Biochemist: Which surface of this acyl carrier protein from Planctomycetota does our nanobody cover? Both chains are numbered sequentially, without an antibody scheme.

Target: MMADEIRQAVRTHLLEDVLAGEDPSNLTDDMPLRTSGIIDSMGVIRLTGFLEQRFGIRVEAHETGVENTDTVDAIVSFVESKAD

Starting nanobody: QVQLQESGGGLVQAGGSLRLSCAASGTDPSGIFNGWYRQAPGKQREWVAGIIDDGEILYADFVKGRFTISRDNAKNTVFLQMNSLKPEDTAVYYCNRIIRDGGRLFIPWGKGTQVTVSS

Folding the sequences together gives this model.
């Protein structure tokens, strides 16, 4: 199962970017990211660039909505759907 | 630094109600998000409900209209009204905030309050 690798990479990105300096245990995988304001529009751009480079996937602009990016869980599922 | 304290937990029979409070103390910059979460023994903490700084309210799907989140800005307190409680709602309930301060984000958490729903 590759989901654990994806999850760890996504969590690390967030904790080094938008949540720099925050305790990793304070980021839960079902915490709203987009709807809470943790990730703004620039944060989405940086996140998608990270996902493309790290996992070799192509992310289209219409795929970056909250349904795919609002939680770590959603991001992991999205990457899994693209990585085939 | 802001400190959060939950209260209002306890033992209640199935079908009953509880009202949880999350009071903030200390220096408290406006939060951009206020959230409730719960953690049952042996399970991951899960999000329950939240209020965005503009007043928009969000619920997890399992709530199904049984819980209501609200806020009293004058008292710097966030509430979770829990109705129609089920044994599966038994958990430690935590509140948090997401605070933007000096261009940085902070996520203070409360210490939790136990909710036990007996059948």
């Amino acid at each position: 199962m590759m989901a654990d690798e994806i999850r760890q990479a996504v969590r690390t990105h967030l904790l080094e970017d938008v949540l720099a300096g925050e305790d990793p245990s304070n980021l839960t995988d079902d915490m709203p990211l987009r709807t809470s304001g943790i990730i703004d529009s620039m944060g989405v751009i940086r996140l998608t660039g990270f996902l493309e480079q790290r996992f070799g996937i192509r992310v289209e602009a219409h795929e970056t909505g909250v349904e795919n990016t609002d939680t770590v869980d959603a991001i992991v599922s999205f990457v899994e759907s693209k990585a085939d | 630094q802001v400190q959060l304290q939950e209260s209002g937990g306890g033992l209640v029979q199935a079908g009953g109600s509880l009202r949880l409070s999350c009071a903030a103390s200390g220096t408290d910059p406006s939060g951009i998000f206020n959230g409730w979460y719960r953690q049952a023994p042996g399970k991951q903490r899960e999000w329950v409900a939240g209020i965005i700084d503009d007043g928009e309210i969000l619920y997890a799907d399992f709530v199904k209209g049984r819980f209501t989140i609200s806020r009293d800005n004058a008292k710097n307190t966030v509430f979770l009204q829990m109705n129609s409680l089920k044994p599966e709602d038994t958990a430690v309930y935590y509140c948090n905030r997401i605070i933007r301060d000096g261009g940085r984000l902070f996520i203070p958490w409360g210490k939790g309050t136990q909710v036990t729903v007996s059948s």

Structural biologist: A mostly looped stretch between target residues D17 and I38, mixing hydrophobic side chains with acidic ones. The nanobody meets it with its three CDR loops and some framework. Every structure and effect here is predicted, not measured.

Biochemist: What do the nanobody changes F33Y/L105I do?

Structural biologist: They are expected to help, and become the working design. In CDR1, Y33 keeps the ring against target P32 and S36; in CDR3, I105 still meets target L19 and I38. Binder R100 gains a hydrogen bond to the target's G37 backbone. Neither change can be credited separately.

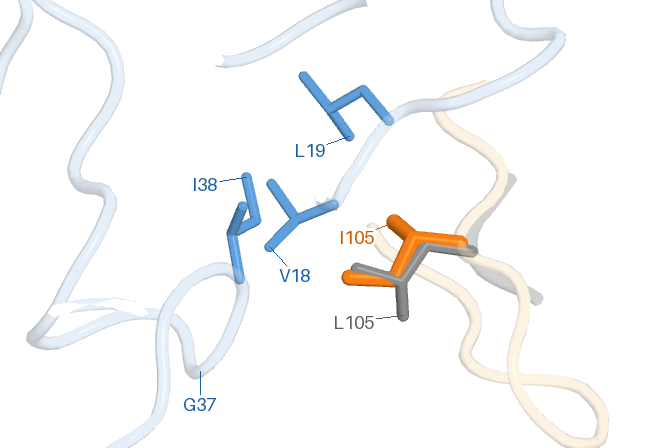
L105I near V18, L19, G37 and I38, with the old side chain gray, the new one orange and target residues blue. The close-ups each come from a single predicted structure, whose polar contacts are dashed; the text counts only contacts that most of the models share.

Biochemist: And F106V/I107L, in CDR3?

Structural biologist: That comes out far behind in the prediction. F106 only grazed target E22, while I107 lay against L19, E22 and M31. The variant cannot be placed reliably, so there are no new contacts to explain it.

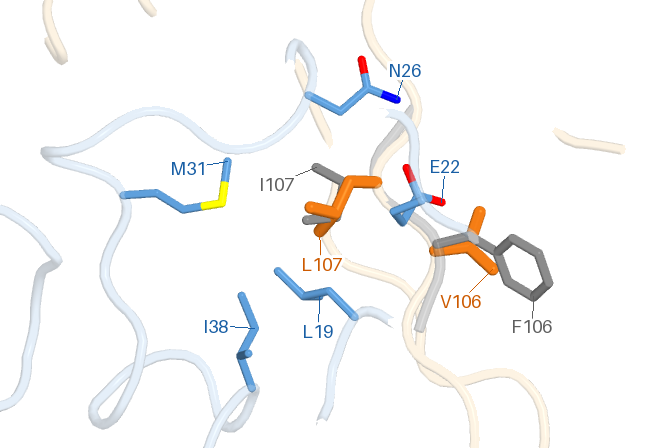
I107L and F106V beside target L19, E22 and M31.

Biochemist: What about I107D alone?

Structural biologist: It is expected to hurt badly, and no dependable complex emerges. A carboxylate probably suits neither the greasy target residues L19 and M31 nor the like charge of E22.

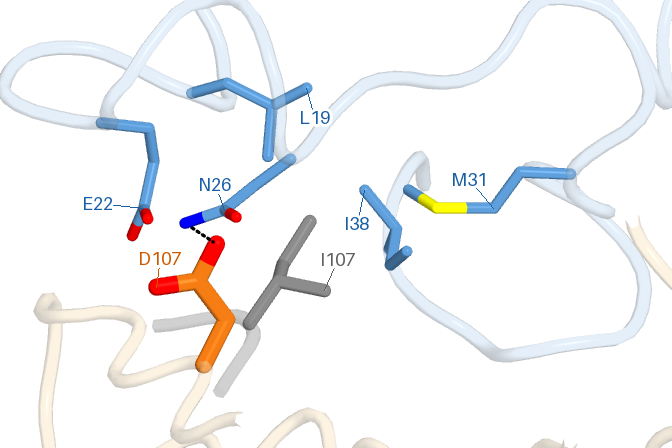
I107D among target L19, E22, M31 and I38.

Biochemist: How does I98V fare?

Structural biologist: It comes out ahead and is kept. This CDR3 residue rests on target I38 before and after. Valine is one carbon smaller and may fit more comfortably, though the contacts show no difference.

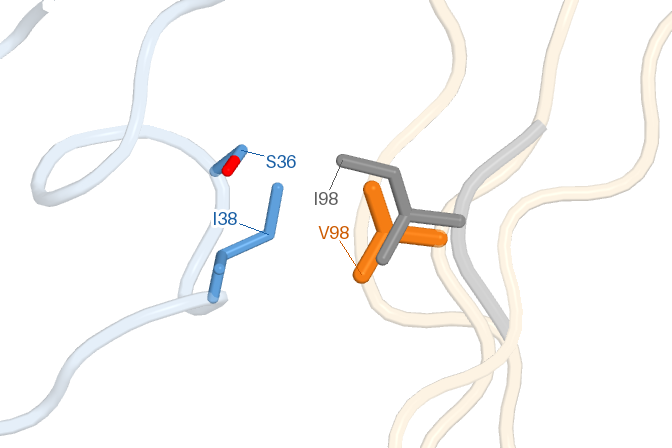
I98V next to target S36 and I38.

Biochemist: Then I32R/Y33L/F106I/I107V?

Structural biologist: The prediction puts it far behind, with its placement uncertain. Binder I32 sat on target G37, Y33 on S36, and I107 on L19, M31 and I38. Losing the ring or shortening 107 could matter, but the causes are entangled.

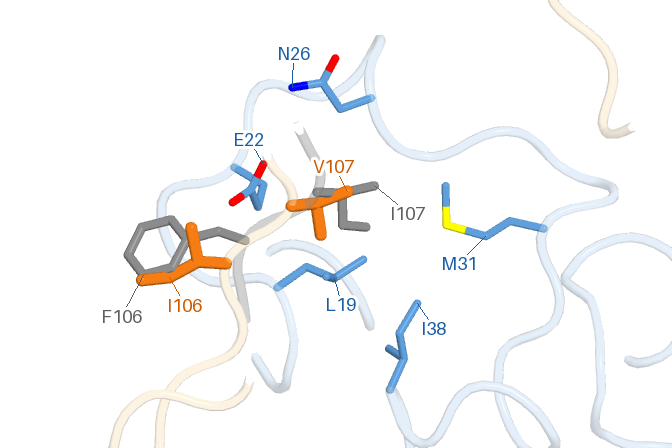
I107V and F106I near target L19, E22, M31 and I38.

Biochemist: Does I32F make a difference?

Structural biologist: It comes out about level, so I32 stays. The phenylalanine gives up the contact with target G37. Elsewhere, binder L58 settles against T35, and W109 loses its hydrogen bond to the N26 backbone. The G37 contact looks dispensable.

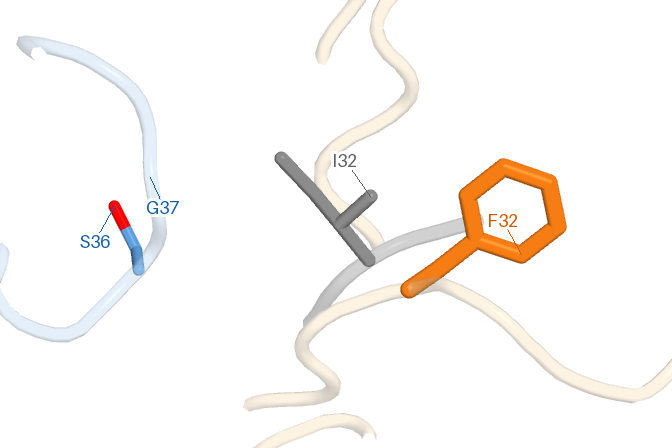
I32F beside target S36 and G37.

Biochemist: And Y33D?

Structural biologist: This is expected to hurt severely, leaving no convincing bound arrangement. Tyrosine laid a broad ring on target S36. Aspartate offers little packing surface and brings negative charge to an acidic protein, either of which could be responsible.

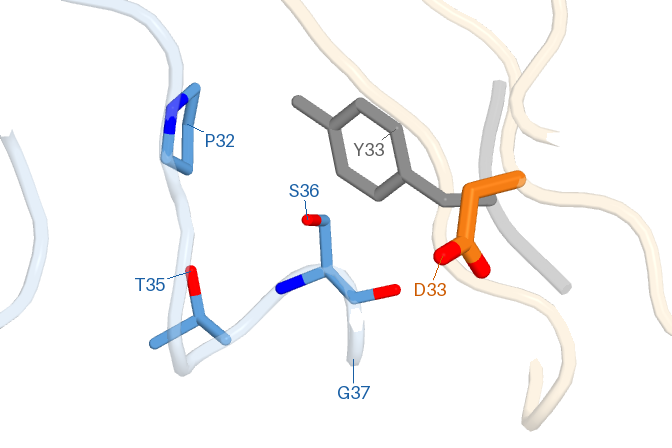
Y33D near target P32, T35, S36 and G37.

Biochemist: What happens with Y33V/L58I/V98I?

Structural biologist: It falls far behind, and the model cannot settle on a complex. L58, in CDR2, only brushed target T35, and isoleucine at 98 was tolerated earlier. That makes the ring's removal from S36 my main suspect.

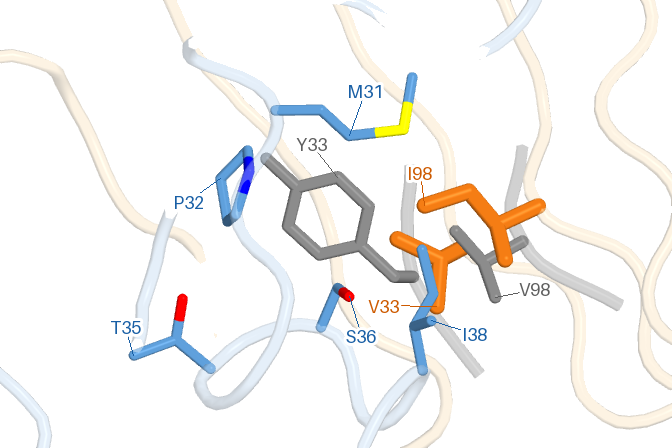
V98I and Y33V with target P32, S36 and I38.

Biochemist: How about Y33F/N96H/I105L/I107K?

Structural biologist: Together they are expected to hurt greatly, and the docking becomes unreliable. F33 and L105 restore starting residues, so suspicion falls on the other two: lysine puts a charge on the target's L19, M31 and I38 patch, and histidine adds bulk near M31.

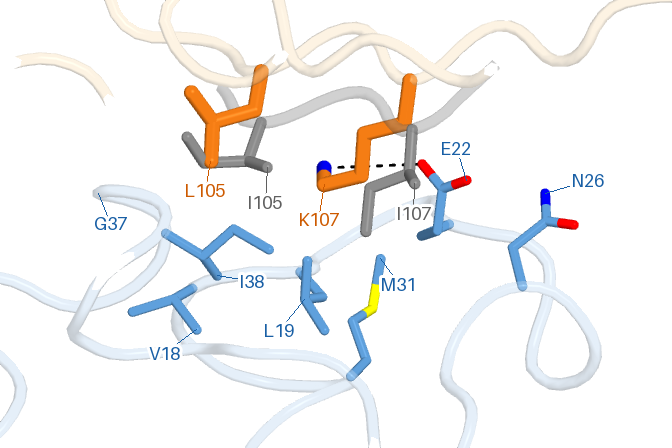
I107K and I105L near target V18, L19, M31 and I38.

Biochemist: And Y33L/I107N?

Structural biologist: The pair lands far behind, without a trustworthy structure. It removes the ring from target S36 and offers a polar amide to the hydrophobic patch. Either might suffice.

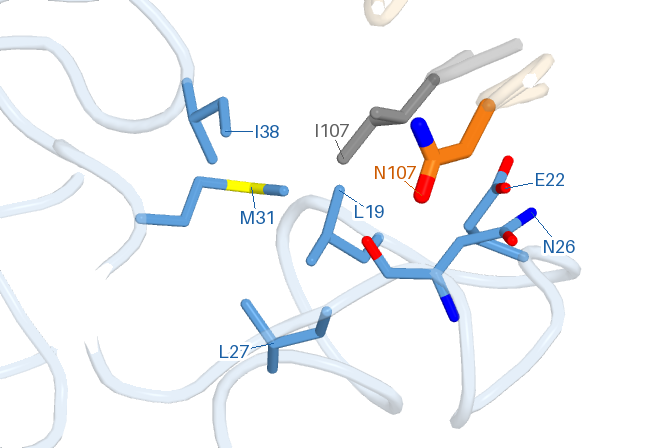
I107N laid onto the earlier design's pose, near target L19, M31 and I38.

Biochemist: What of Y33N/L58H/R104G/I107W?

Structural biologist: A large loss is predicted, with no clear binding position. Besides losing the ring, it removes binder R104's hydrogen bond to the target's A20 backbone. Tryptophan at 107 is hydrophobic but may be too big.

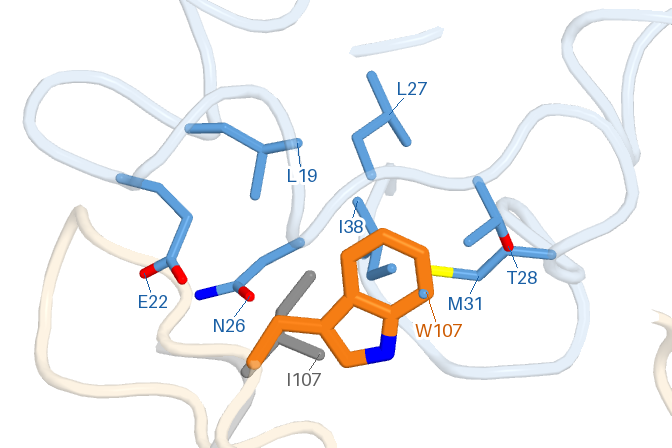
I107W superimposed on the earlier design's pose, among target L19, N26, M31 and I38.

Biochemist: What does F106R do?

Structural biologist: It is expected to help, and joins the working design. Phenylalanine skimmed target E22; arginine lightly touches A20, G21 and E22, while binder L58 gains packing on T35. A positive charge plausibly suits this acidic edge.

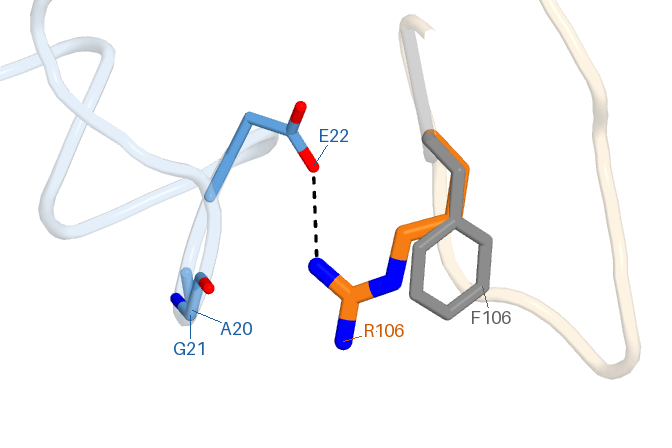
F106R alongside target A20, G21 and E22.

Biochemist: And I32K/I52T/L58T?

Structural biologist: These come out ahead and carry forward. K32 trades packing on target G37 for a light touch on S36. In CDR2, T52 remains marginal at T35 and T58 leaves it, while binder Y33 now packs there. Perhaps smaller neighbours give the ring room, but no change is isolated.

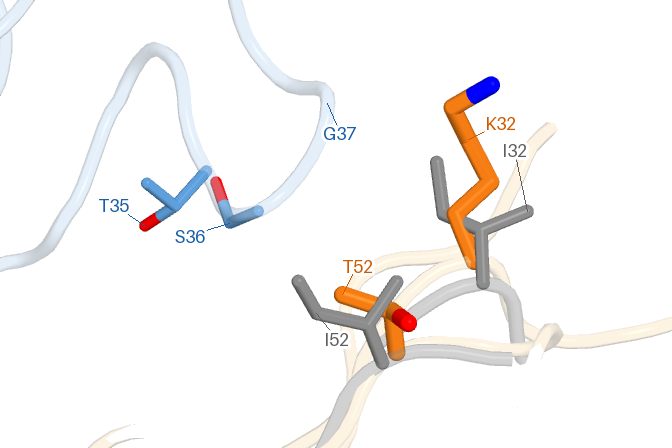
I32K and I52T near target T35, S36 and G37.

Biochemist: What about I107L by itself?

Structural biologist: The prediction is essentially unchanged, so isoleucine stays. Leucine keeps target L19 and M31 and also reaches E22, N26 and I38, but binder Y33 loses T35. Wider contact is not automatically a gain. This also points toward F106V in the earlier pair, although the background differs.

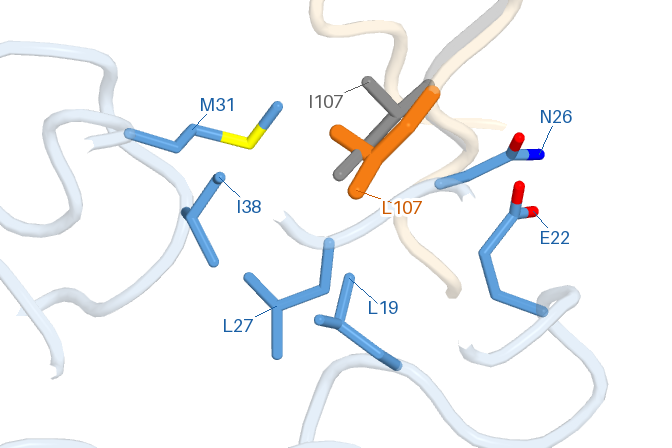
I107L among target L19, E22, N26, M31 and I38.

Biochemist: How does Y33N/R104I/I105E/R106H do?

Structural biologist: It comes out far behind, with no credible complex. The working design has Y33 on target T35 and S36, I105 on L19, and R106 in a salt bridge with E22. All those side chains are replaced, and CDR3 becomes more negative.

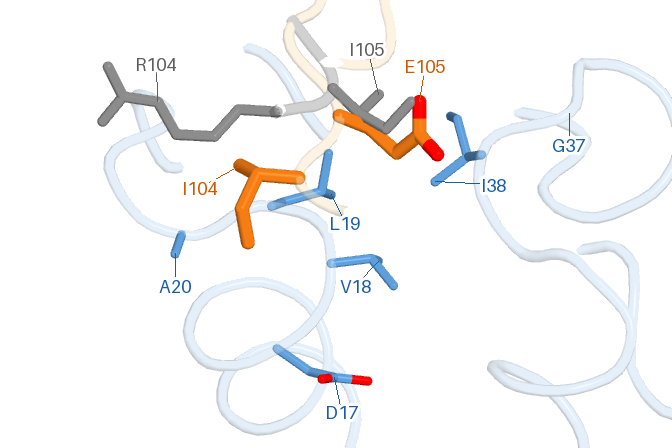
I105E and R104I near target D17, V18, L19 and A20.

Biochemist: And K32L/N34D/D101L/I107L?

Structural biologist: The set is expected to help, and becomes the working design. L107 adds target N26, L27 and I38 to L19 and M31, with a backbone hydrogen bond to E22. Binder I105 gains packing and a backbone-to-backbone hydrogen bond with V18, and R104 rests on A20, though R106 loses its salt bridge. L32 stays peripheral, and positions 34 and 101 make no lasting contact. Since I107L alone was neutral, the others probably contribute, perhaps by reshaping the loops.

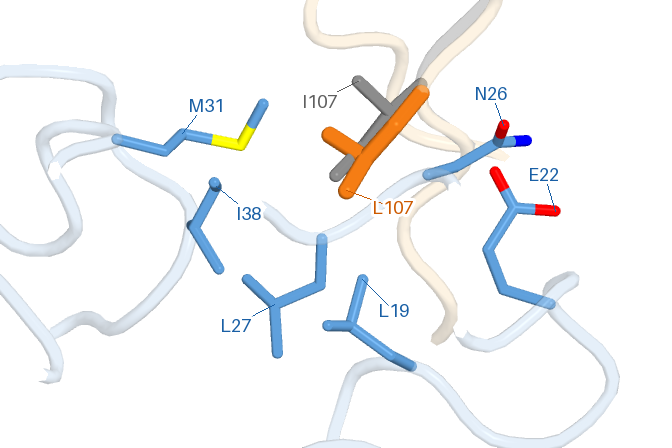
I107L with target L19, E22, N26, L27, M31 and I38.

Biochemist: What does G103M give?

Structural biologist: It is expected to hurt a great deal, and the binder's placement becomes uncertain. This CDR3 glycine hardly reached target V18. It may allow a turn that methionine cannot, or leave space the loop needs.

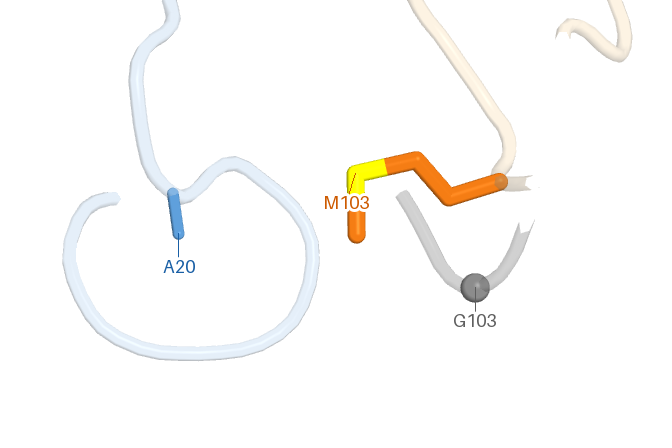
G103M laid onto the earlier design's pose, near target A20.

Biochemist: And L32F/R104E?

Structural biologist: That ends up far behind, with no reliable structure. L32 only grazed target S36 and G37, and phenylalanine was tolerated there before. The likelier cause is replacing the arginine on A20 with a negative charge near target D17.

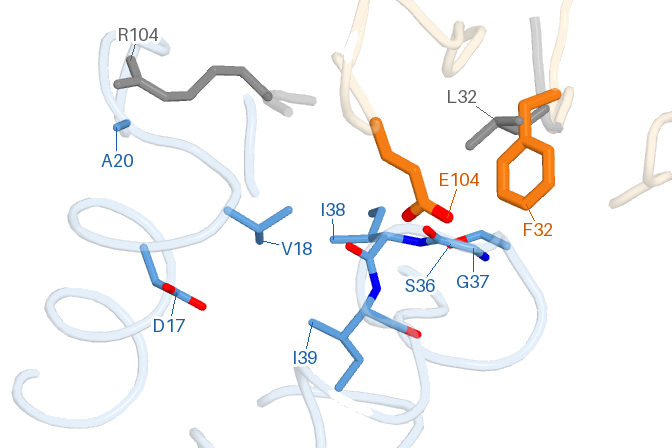
R104E and L32F overlaid on the earlier design's pose, near target D17, A20, S36 and G37.

Biochemist: Which design is best overall?

Structural biologist: The one reached with K32L/N34D/D101L/I107L. It comes out far ahead of the start, with a confidently predicted interface.

Its sequence: QVQLQESGGGLVQAGGSLRLSCAASGTDPSGLYDGWYRQAPGKQREWVAGITDDGEITYADFVKGRFTISRDNAKNTVFLQMNSLKPEDTAVYYCNRVIRLGGRIRLPWGKGTQVTVSS

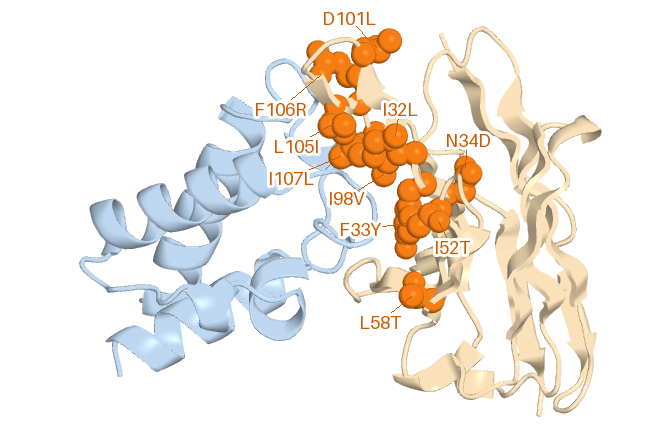
The final complex, with the target pale blue, the binder pale orange and side chains that differ from the start as orange spheres.

Biochemist: So what does this target want from a binder?

Structural biologist: The predictions favor medium-sized aliphatic side chains in CDR3: V98 on target I38, I105 on V18, L19 and I38, and leucine or isoleucine at 107 on L19 and M31. They favor an aromatic ring at 33 over T35 and S36, glycine at 103, and arginine at 106, and probably 104, beside the A20 to E22 loop. Framework residues Y37, R45, W47 and W109, never varied, cover the target between N26 and P32, while position 32 tolerates several side chains. Avoid aspartate at 33 or 107 and methionine at 103. On the weaker evidence of combined changes, also avoid other non-aromatic residues at 33, polar or very bulky ones at 107, and acids at 104 or 105.